The target is the NTP pyrophosphohydrolase MazG putative catalytic core domain-containing protein.

Target sequence: MEEINYEKLIGQWHRDRNLIDGSSDKDQYMKLIQEAGELSDSLCKGKDIKDDIGDMMVVLINIMVRNNLTMNECLSVAYNDIKDRKGKMVDGVFVKEGDT

Starting minibinder sequence: SEEDDRRFKRRLARYLKKVIKKIRALRREYEALPDDPENDEEKRKLANHMRVLHDFVKAVVKINGIDDKEIDRSLRKLQKYIAREERRLARKAQ

The predicted pose of the binder on its target:
């Protein structure tokens, strides 16, 4: 039984609407900034943020498709950068071990 | 290109001014609440909302190298106002 591949569906959604060749990385970065503002506003209001998080993901997928990147590929790089990093949260700031 | 960068920054500055208008609307809501203990929690929520949006605008300005005198002036005034109100609310919590 296959899980729904929303990355692929959203990638196709962008292609169908000419949002890959018809927009630029700067266009999408502008949208990402605005979506971060929406998330910020929703967090302050105590609202469900699922839509805000998803909207940011839609923008990121556009940039990935235009640049021939996959989510797994990007997350692999990110995870390998952090997997052995030590630290903990102190007063809302992540403090790496050895910075204290 | 240099012209593309300038156009992008102008578009971004226009968006940030809309967020500043939102902060000013929150300020009006904050000021509309009477200074009674029953309103302290709502005032704290509004002050925090103003702080979060102010800090968001400030970060975007810094990251993208936005050079806009109106935005800079607005942020300085809002920072002073928000900080003053945060101190006032903190004293009430003691």
């Amino acid at each position: 039984m296959e899980e729904i591949n929303y990355e692929k569906l959203i990638g196709q959604w962008h292609r169908d609407r000419n949002l890959i060749d018809g927009s630029s990385d700067k266009d999408q970065y502008m949208k990402l900034i605005q979506e971060a503002g929406e998330l910020s506003d929703s967090l302050c209001k105590g609202k469900d943020i699922k839509d805000d998080i998803g909207d940011m993901m839609v923008v990121l997928i556009n940039i990935m498709v235009r640049n021939n990147l996959t989510m797994n590929e990007c997350l692999s790089v990110a995870y390998n950068d952090i997997k052995d990093r030590k630290g903990k949260m102190v007063d809302g700031v992540f403090v790496k071990e050895g910075d204290t | 290109s240099e012209e593309d960068d300038r156009r992008f920054k102008r578009r971004l500055a226009r968006y940030l001014k809309k967020v500043i208008k939102k902060i000013r609307a929150l300020r009006r809501e904050y000021e509309a609440l009477p200074d009674d203990p029953e309103n302290d929690e709502e005032k704290r929520k509004l002050a925090n909302h103003m702080r979060v949006l102010h800090d968001f605008v400030k970060a975007v300005v810094k990251i993208n190298g936005i050079d806009d005198k109106e935005i800079d002036r607005s942020l300085r005034k809002l920072q002073k106002y928000i900080a003053r109100e945060e101190r006032r609310l903190a004293r009430k919590a003691q």

The structures and binding effects we discuss are all model predictions, so experiments might tell a different story.

## Design 1: D5P and F56V

We begin with D5P and F56V together, and predicted affinity falls sharply. In the parent, our best binder so far, Asp5 forms a salt bridge with target Lys26, while Phe56 rests against target Ile33, Ala36 and Gly37. The mutant cannot be placed reliably on the target. Proline removes a charge and valine removes a ring, but we cannot divide the blame.

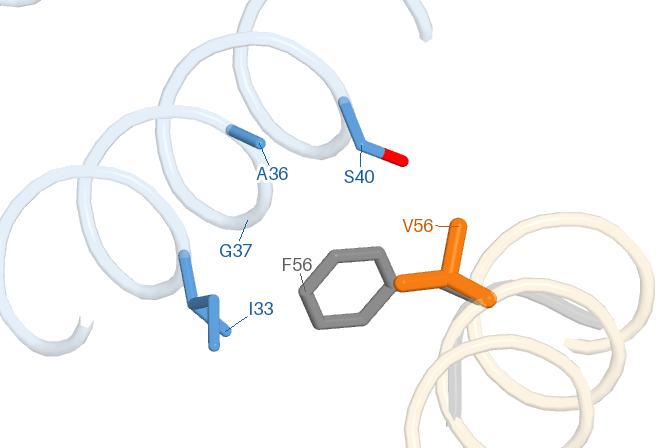
F56V, overlaid on the parent's pose, with the old side chain gray, the new one orange, and target Ile33, Ala36, Gly37 and Ser40 blue. In every panel, a dashed line is a polar contact in that particular model; only those that persist from model to model count as bonds in the text.

## Design 2: D5R

With D5R alone, the modelled interaction gets weaker. The salt bridge to target Lys26 loses its acidic partner, and the binder's position becomes uncertain. A reasonable reading is that this lysine favors a negative neighbor, which neither arginine nor proline provides.

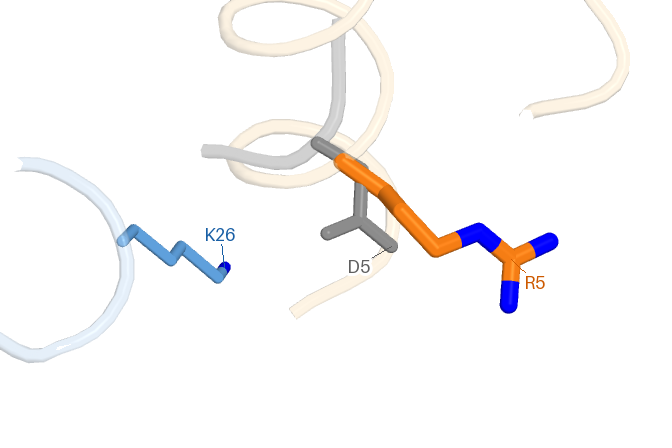
D5R beside target Lys26.

## Design 3: F56L

Now take F56L: predicted affinity falls. Leucine is still hydrophobic, yet no dependable binding arrangement emerges. Target Ala36 and Gly37 offer little side-chain bulk, so a broad aromatic ring may cover that stretch of helix better than a branched chain can.

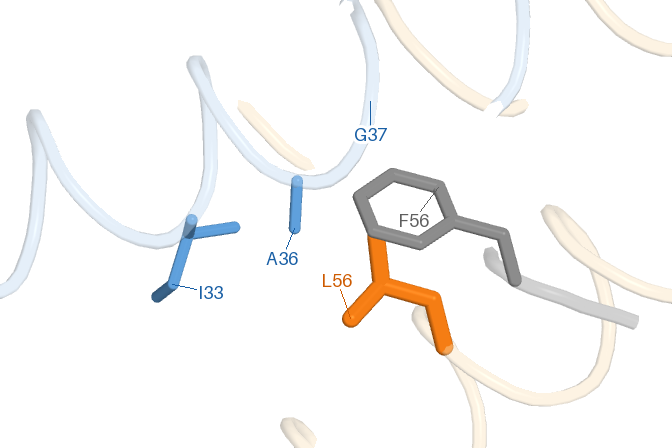
F56L with target Ile33, Ala36 and Gly37.

## Design 4: Y15T and I63F

Pairing Y15T with I63F makes the modelled interaction much weaker. The parent's Tyr15 lies against target Ile33 and Gln34, while its Ile63 only grazes target Tyr29. One side chain shrinks and the other grows, and without a trustworthy complex we cannot say which matters.

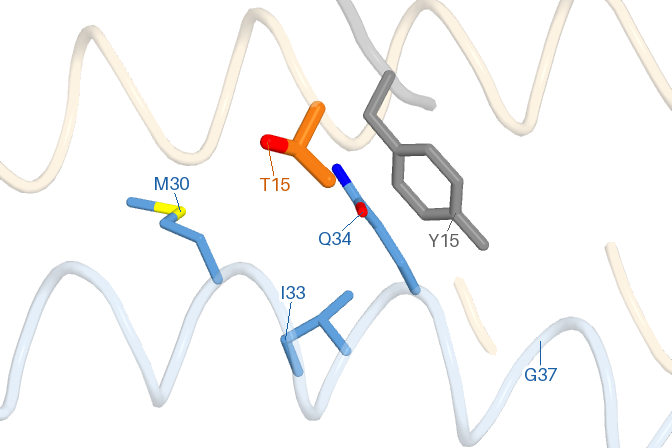
Y15T near target Met30, Ile33, Gln34 and Gly37.

## Design 5: F56Y

Next comes F56Y, and predicted affinity rises. The ring still covers target Ala36 and Gly37, and packing against target Ile33 gives way to a hydrogen bond with that residue's backbone. Elsewhere, binder His49 gains packing against target Asp41, and binder Tyr15 loses touch with Ile33. Tyrosine probably suits this site because it keeps the flat ring and adds a hydroxyl anchor. This becomes our parent.

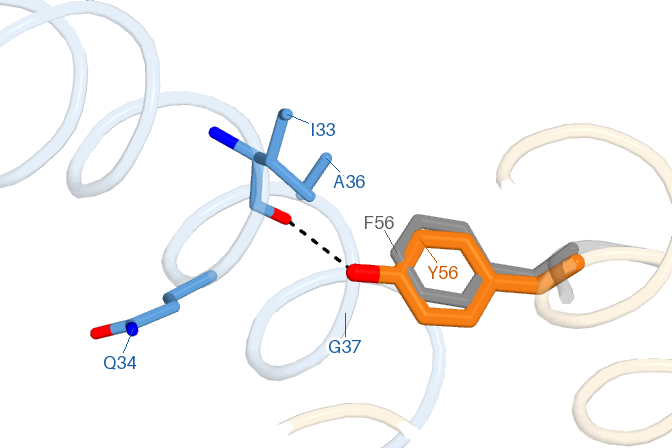
F56Y with target Ile33, Gln34, Ala36 and Gly37.

## Design 6: F8N

Predicted affinity falls with F8N. The binder's Phe8 spans target Lys26, Tyr29 and Met30, whereas asparagine retains only Met30. Other contacts shift too: binder Tyr15 gains hydrogen bonds to target Glu38 and the Gln34 backbone, while binder Leu12 leaves target Ile33. A small polar group seems a poor replacement for that broad hydrophobic surface.

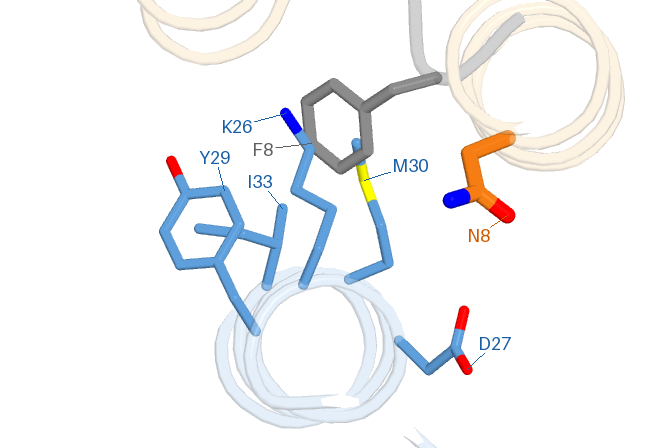
F8N among target Lys26, Asp27, Tyr29, Met30 and Ile33.

## Design 7: D4Y and H49Y

When we combine D4Y and H49Y, the modelled interaction weakens. Binder Asp4 hardly reaches target Lys26; tyrosine leans on it and hydrogen-bonds to target Ser24 and Asp27. Binder Tyr49 keeps the histidine's contacts with target Asp41, Cys44 and Lys45. So the contacts do not explain this loss, and we see that adding them is no guarantee of improvement.

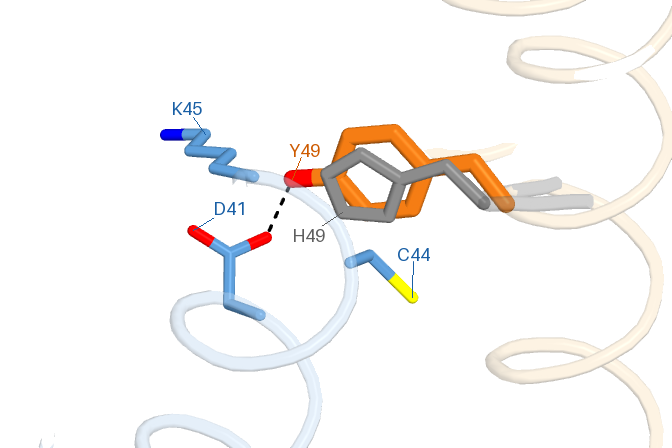
H49Y beside target Asp41, Cys44 and Lys45.

## Design 8: N39Y and R76K

N39Y with R76K leaves predicted affinity essentially unchanged. Neither binder position makes lasting contact with the target, before or after, which fits the result. Binder His49 loses its packing against target Asp41 at no evident cost. We keep the parent.

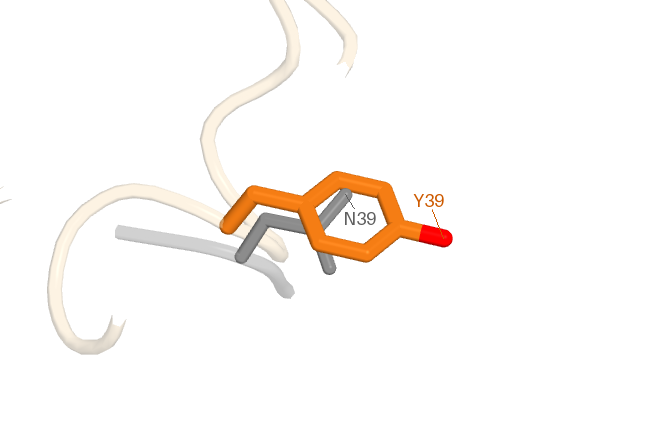
N39Y, with no target residue close enough to be drawn.

## Design 9: N39Y and Y56H

Here N39Y accompanies Y56H, and predicted affinity falls steeply. Binder residue 39 remains out of contact. His56 still covers target Ala36 and Gly37 but lacks tyrosine's hydrogen bond to the Ile33 backbone, perhaps because it is shorter. Since N39Y appears harmless in the previous pair, Y56H is the likelier cause, although it is not tested alone.

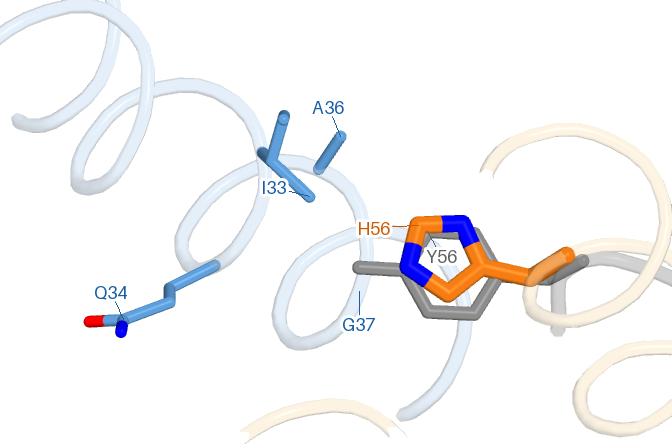
Y56H with target Ile33, Gln34, Ala36 and Gly37.

## Design 10: K22H

After K22H, the modelled interaction is about as strong as before. Binder Lys22 forms a salt bridge with target Asp41 but also sits near the positive target Lys45. Histidine hydrogen-bonds to Asp41 instead, so lost attraction and relieved repulsion may roughly cancel. The mutation is not kept.

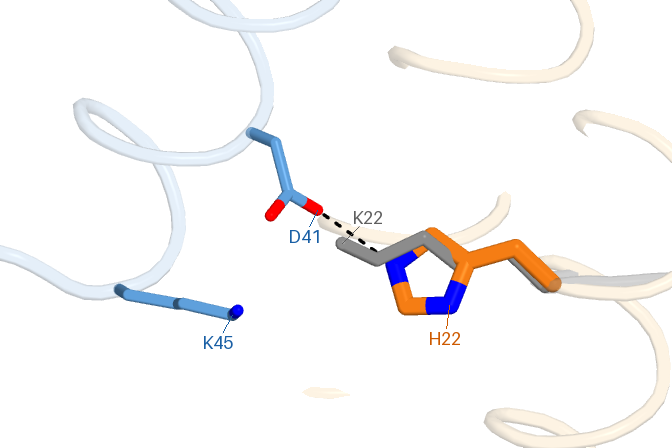
K22H near target Asp41 and Lys45.

## Design 11: F8W

With F8W, the modelled interaction gets stronger. Tryptophan preserves the packing against target Lys26, Tyr29 and Met30, extends to Ile33, and hydrogen-bonds to the Lys26 backbone. Recall that asparagine covers less of this patch and lowers predicted affinity. Together, these results suggest a preference for a large ring, ideally one that can donate a hydrogen bond. Our parent now carries F8W and F56Y.

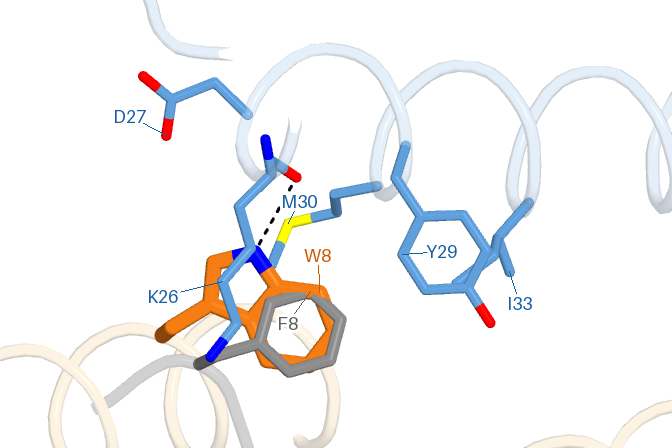
F8W among target Lys26, Asp27, Tyr29, Met30 and Ile33.

## Design 12: K22R

Predicted affinity holds steady with K22R. Arginine keeps the salt bridge to target Asp41, with the like charge of target Lys45 close by. Lysine, histidine and arginine all reach Asp41 and fare similarly, so this position looks tolerant. The parent stays.

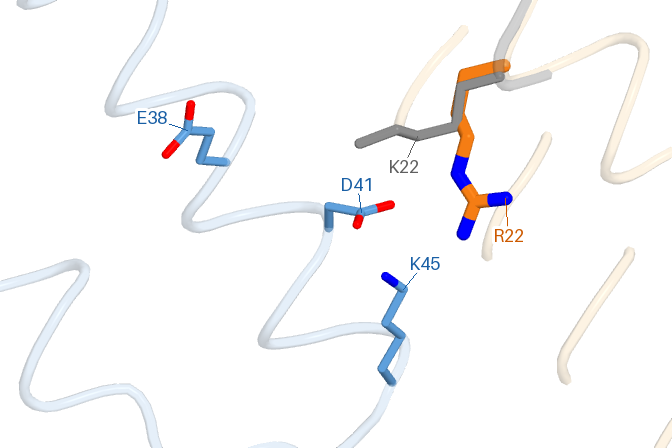
K22R near target Glu38, Asp41 and Lys45.

## Design 13: R11W and N48L

Put R11W together with N48L, and the modelled interaction becomes far weaker. The parent's Arg11 pairs with target Asp27 and lies against Met30, while its Asn48 merely brushes target Cys44. The mutant has no reliable placement. Losing the salt bridge is a plausible cause, but we cannot separate the mutations.

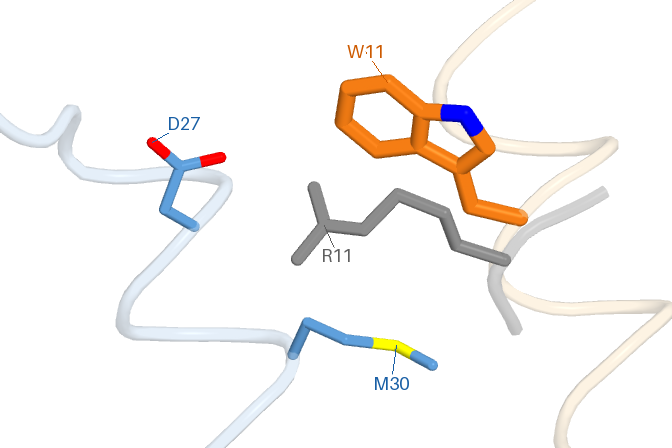
R11W beside target Asp27 and Met30.

## Design 14: L12R and Y56L

L12R plus Y56L brings a large fall in predicted affinity. In the parent, both positions engage target Ile33, Leu12 through packing and Tyr56 through its backbone hydrogen bond. We cannot trust the mutant's contacts, but arginine brings charge to a hydrophobic patch, and leucine removes both ring and hydroxyl. Either could hurt.

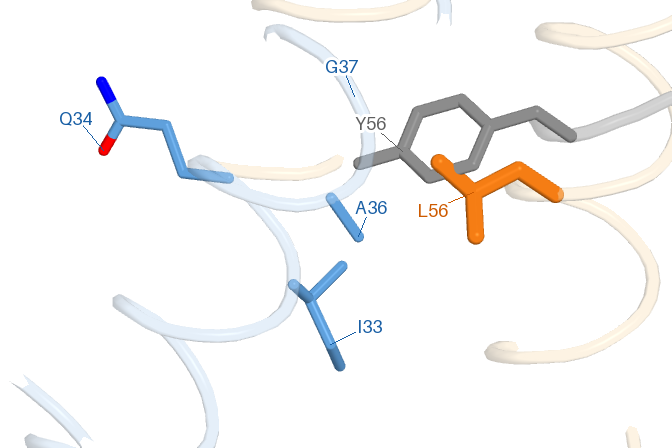
Y56L with target Ile33, Gln34, Ala36 and Gly37.

## Design 15: Y15R

The single mutation Y15R greatly weakens the modelled interaction. Binder Tyr15 rests on target Gln34, and with arginine there, the binder finds no convincing place to sit. That modest-looking ring contact may matter considerably, which would also fit the earlier design containing Y15T.

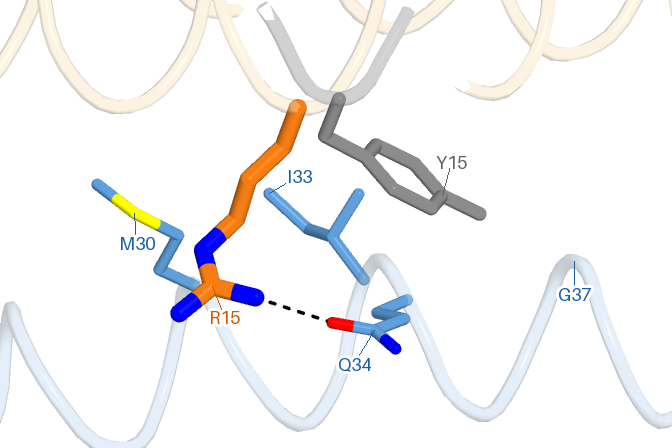
Y15R near target Met30, Ile33, Gln34 and Gly37.

## Design 16: N64M

For N64M, predicted affinity falls. Binder Asn64 hydrogen-bonds to target Tyr29, and methionine trades that bond for packing against Tyr29 and Ile33. Binder Tyr15 also gains hydrogen bonds to target Glu38 and the Gln34 backbone. Apparently these gains do not make up for depriving Tyr29 of its polar partner.

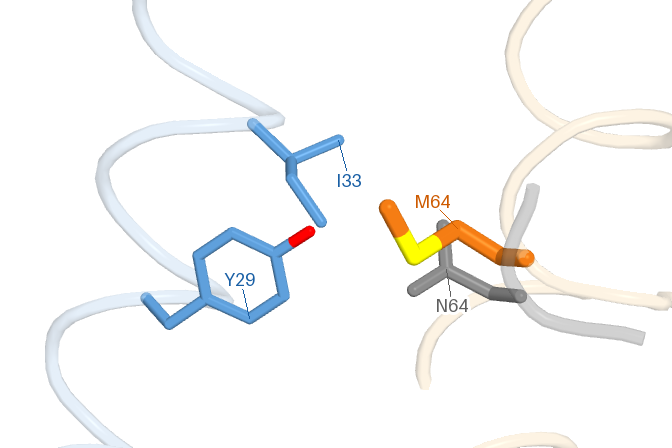
N64M beside target Tyr29 and Ile33.

## Design 17: I63V

I63V makes no appreciable difference to predicted affinity. Both side chains only skim target Tyr29, so trimming one carbon probably removes little from the interface. We stay with isoleucine.

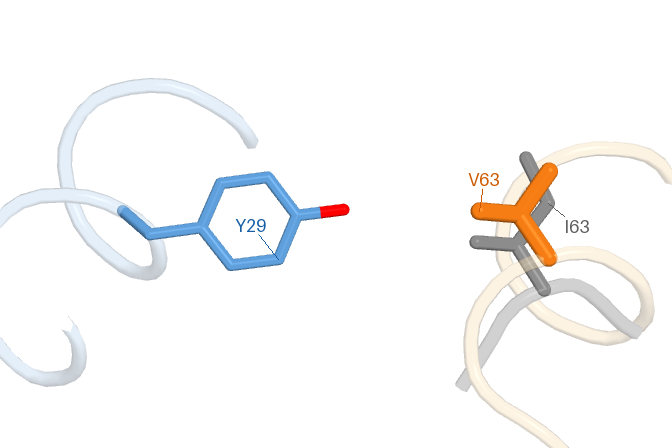
I63V near target Tyr29.

## Design 18: L12M and L53K

Combining L12M and L53K strengthens the modelled interaction. Binder Met12 keeps leucine's contact with target Ile33 and adds Met30. Binder Leu53 scarcely meets the target, but lysine hydrogen-bonds to target Ser40 and the Gly37 backbone and forms a salt bridge with Asp41. Nearby, binder Tyr56 shifts some packing from target Ala36 to Ile33. Each new side chain seems to suit its surroundings, one hydrophobic and one polar, so we keep both without crediting either alone.

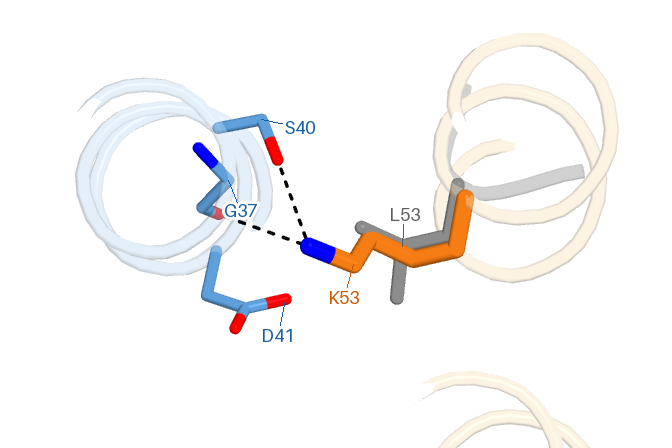
L53K with target Gly37, Ser40 and Asp41.

## What this target wants

Design 18 is our best overall. It carries F8W, L12M, L53K and F56Y, and its predicted affinity is far above that of the starting binder.

Final sequence: SEEDDRRWKRRMARYLKKVIKKIRALRREYEALPDDPENDEEKRKLANHMRVKHDYVKAVVKINGIDDKEIDRSLRKLQKYIAREERRLARKAQ

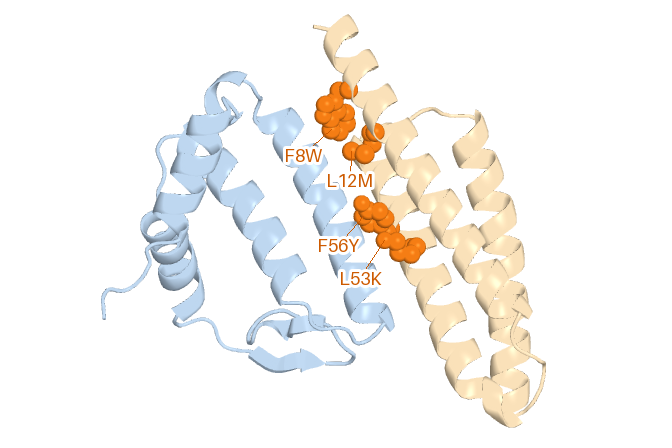
The whole final complex, with the target pale blue, the binder pale orange, and side chains that differ from the start as orange spheres.

So what do the predictions favor? They favor large aromatics that also hydrogen-bond to the target's backbone: binder Trp8 at target Lys26, and binder Tyr56 at target Ile33. Alongside these, they favor keeping binder Tyr15 against target Gln34, and a hydrophobic residue 12 over target Met30 and Ile33.

Around that core, the favored binder matches the target's polar groups: its Asp5 meets target Lys26, its Arg11 meets Asp27, its Asn64 meets Tyr29, and its Lys53 meets Ser40 and Asp41. Our evidence for positions 11, 12 and 53 comes only from paired mutations. Binder His49 and Val52 cover target Cys44, while binder positions 22, 39 and 76 tolerate the changes tried, and 63 accepts valine.

The predictions argue against shrinking the binder's rings at 8 and 56, replacing Tyr15 with arginine, reversing the charge at 5, or trading the hydrogen bond at 64 for hydrophobic bulk.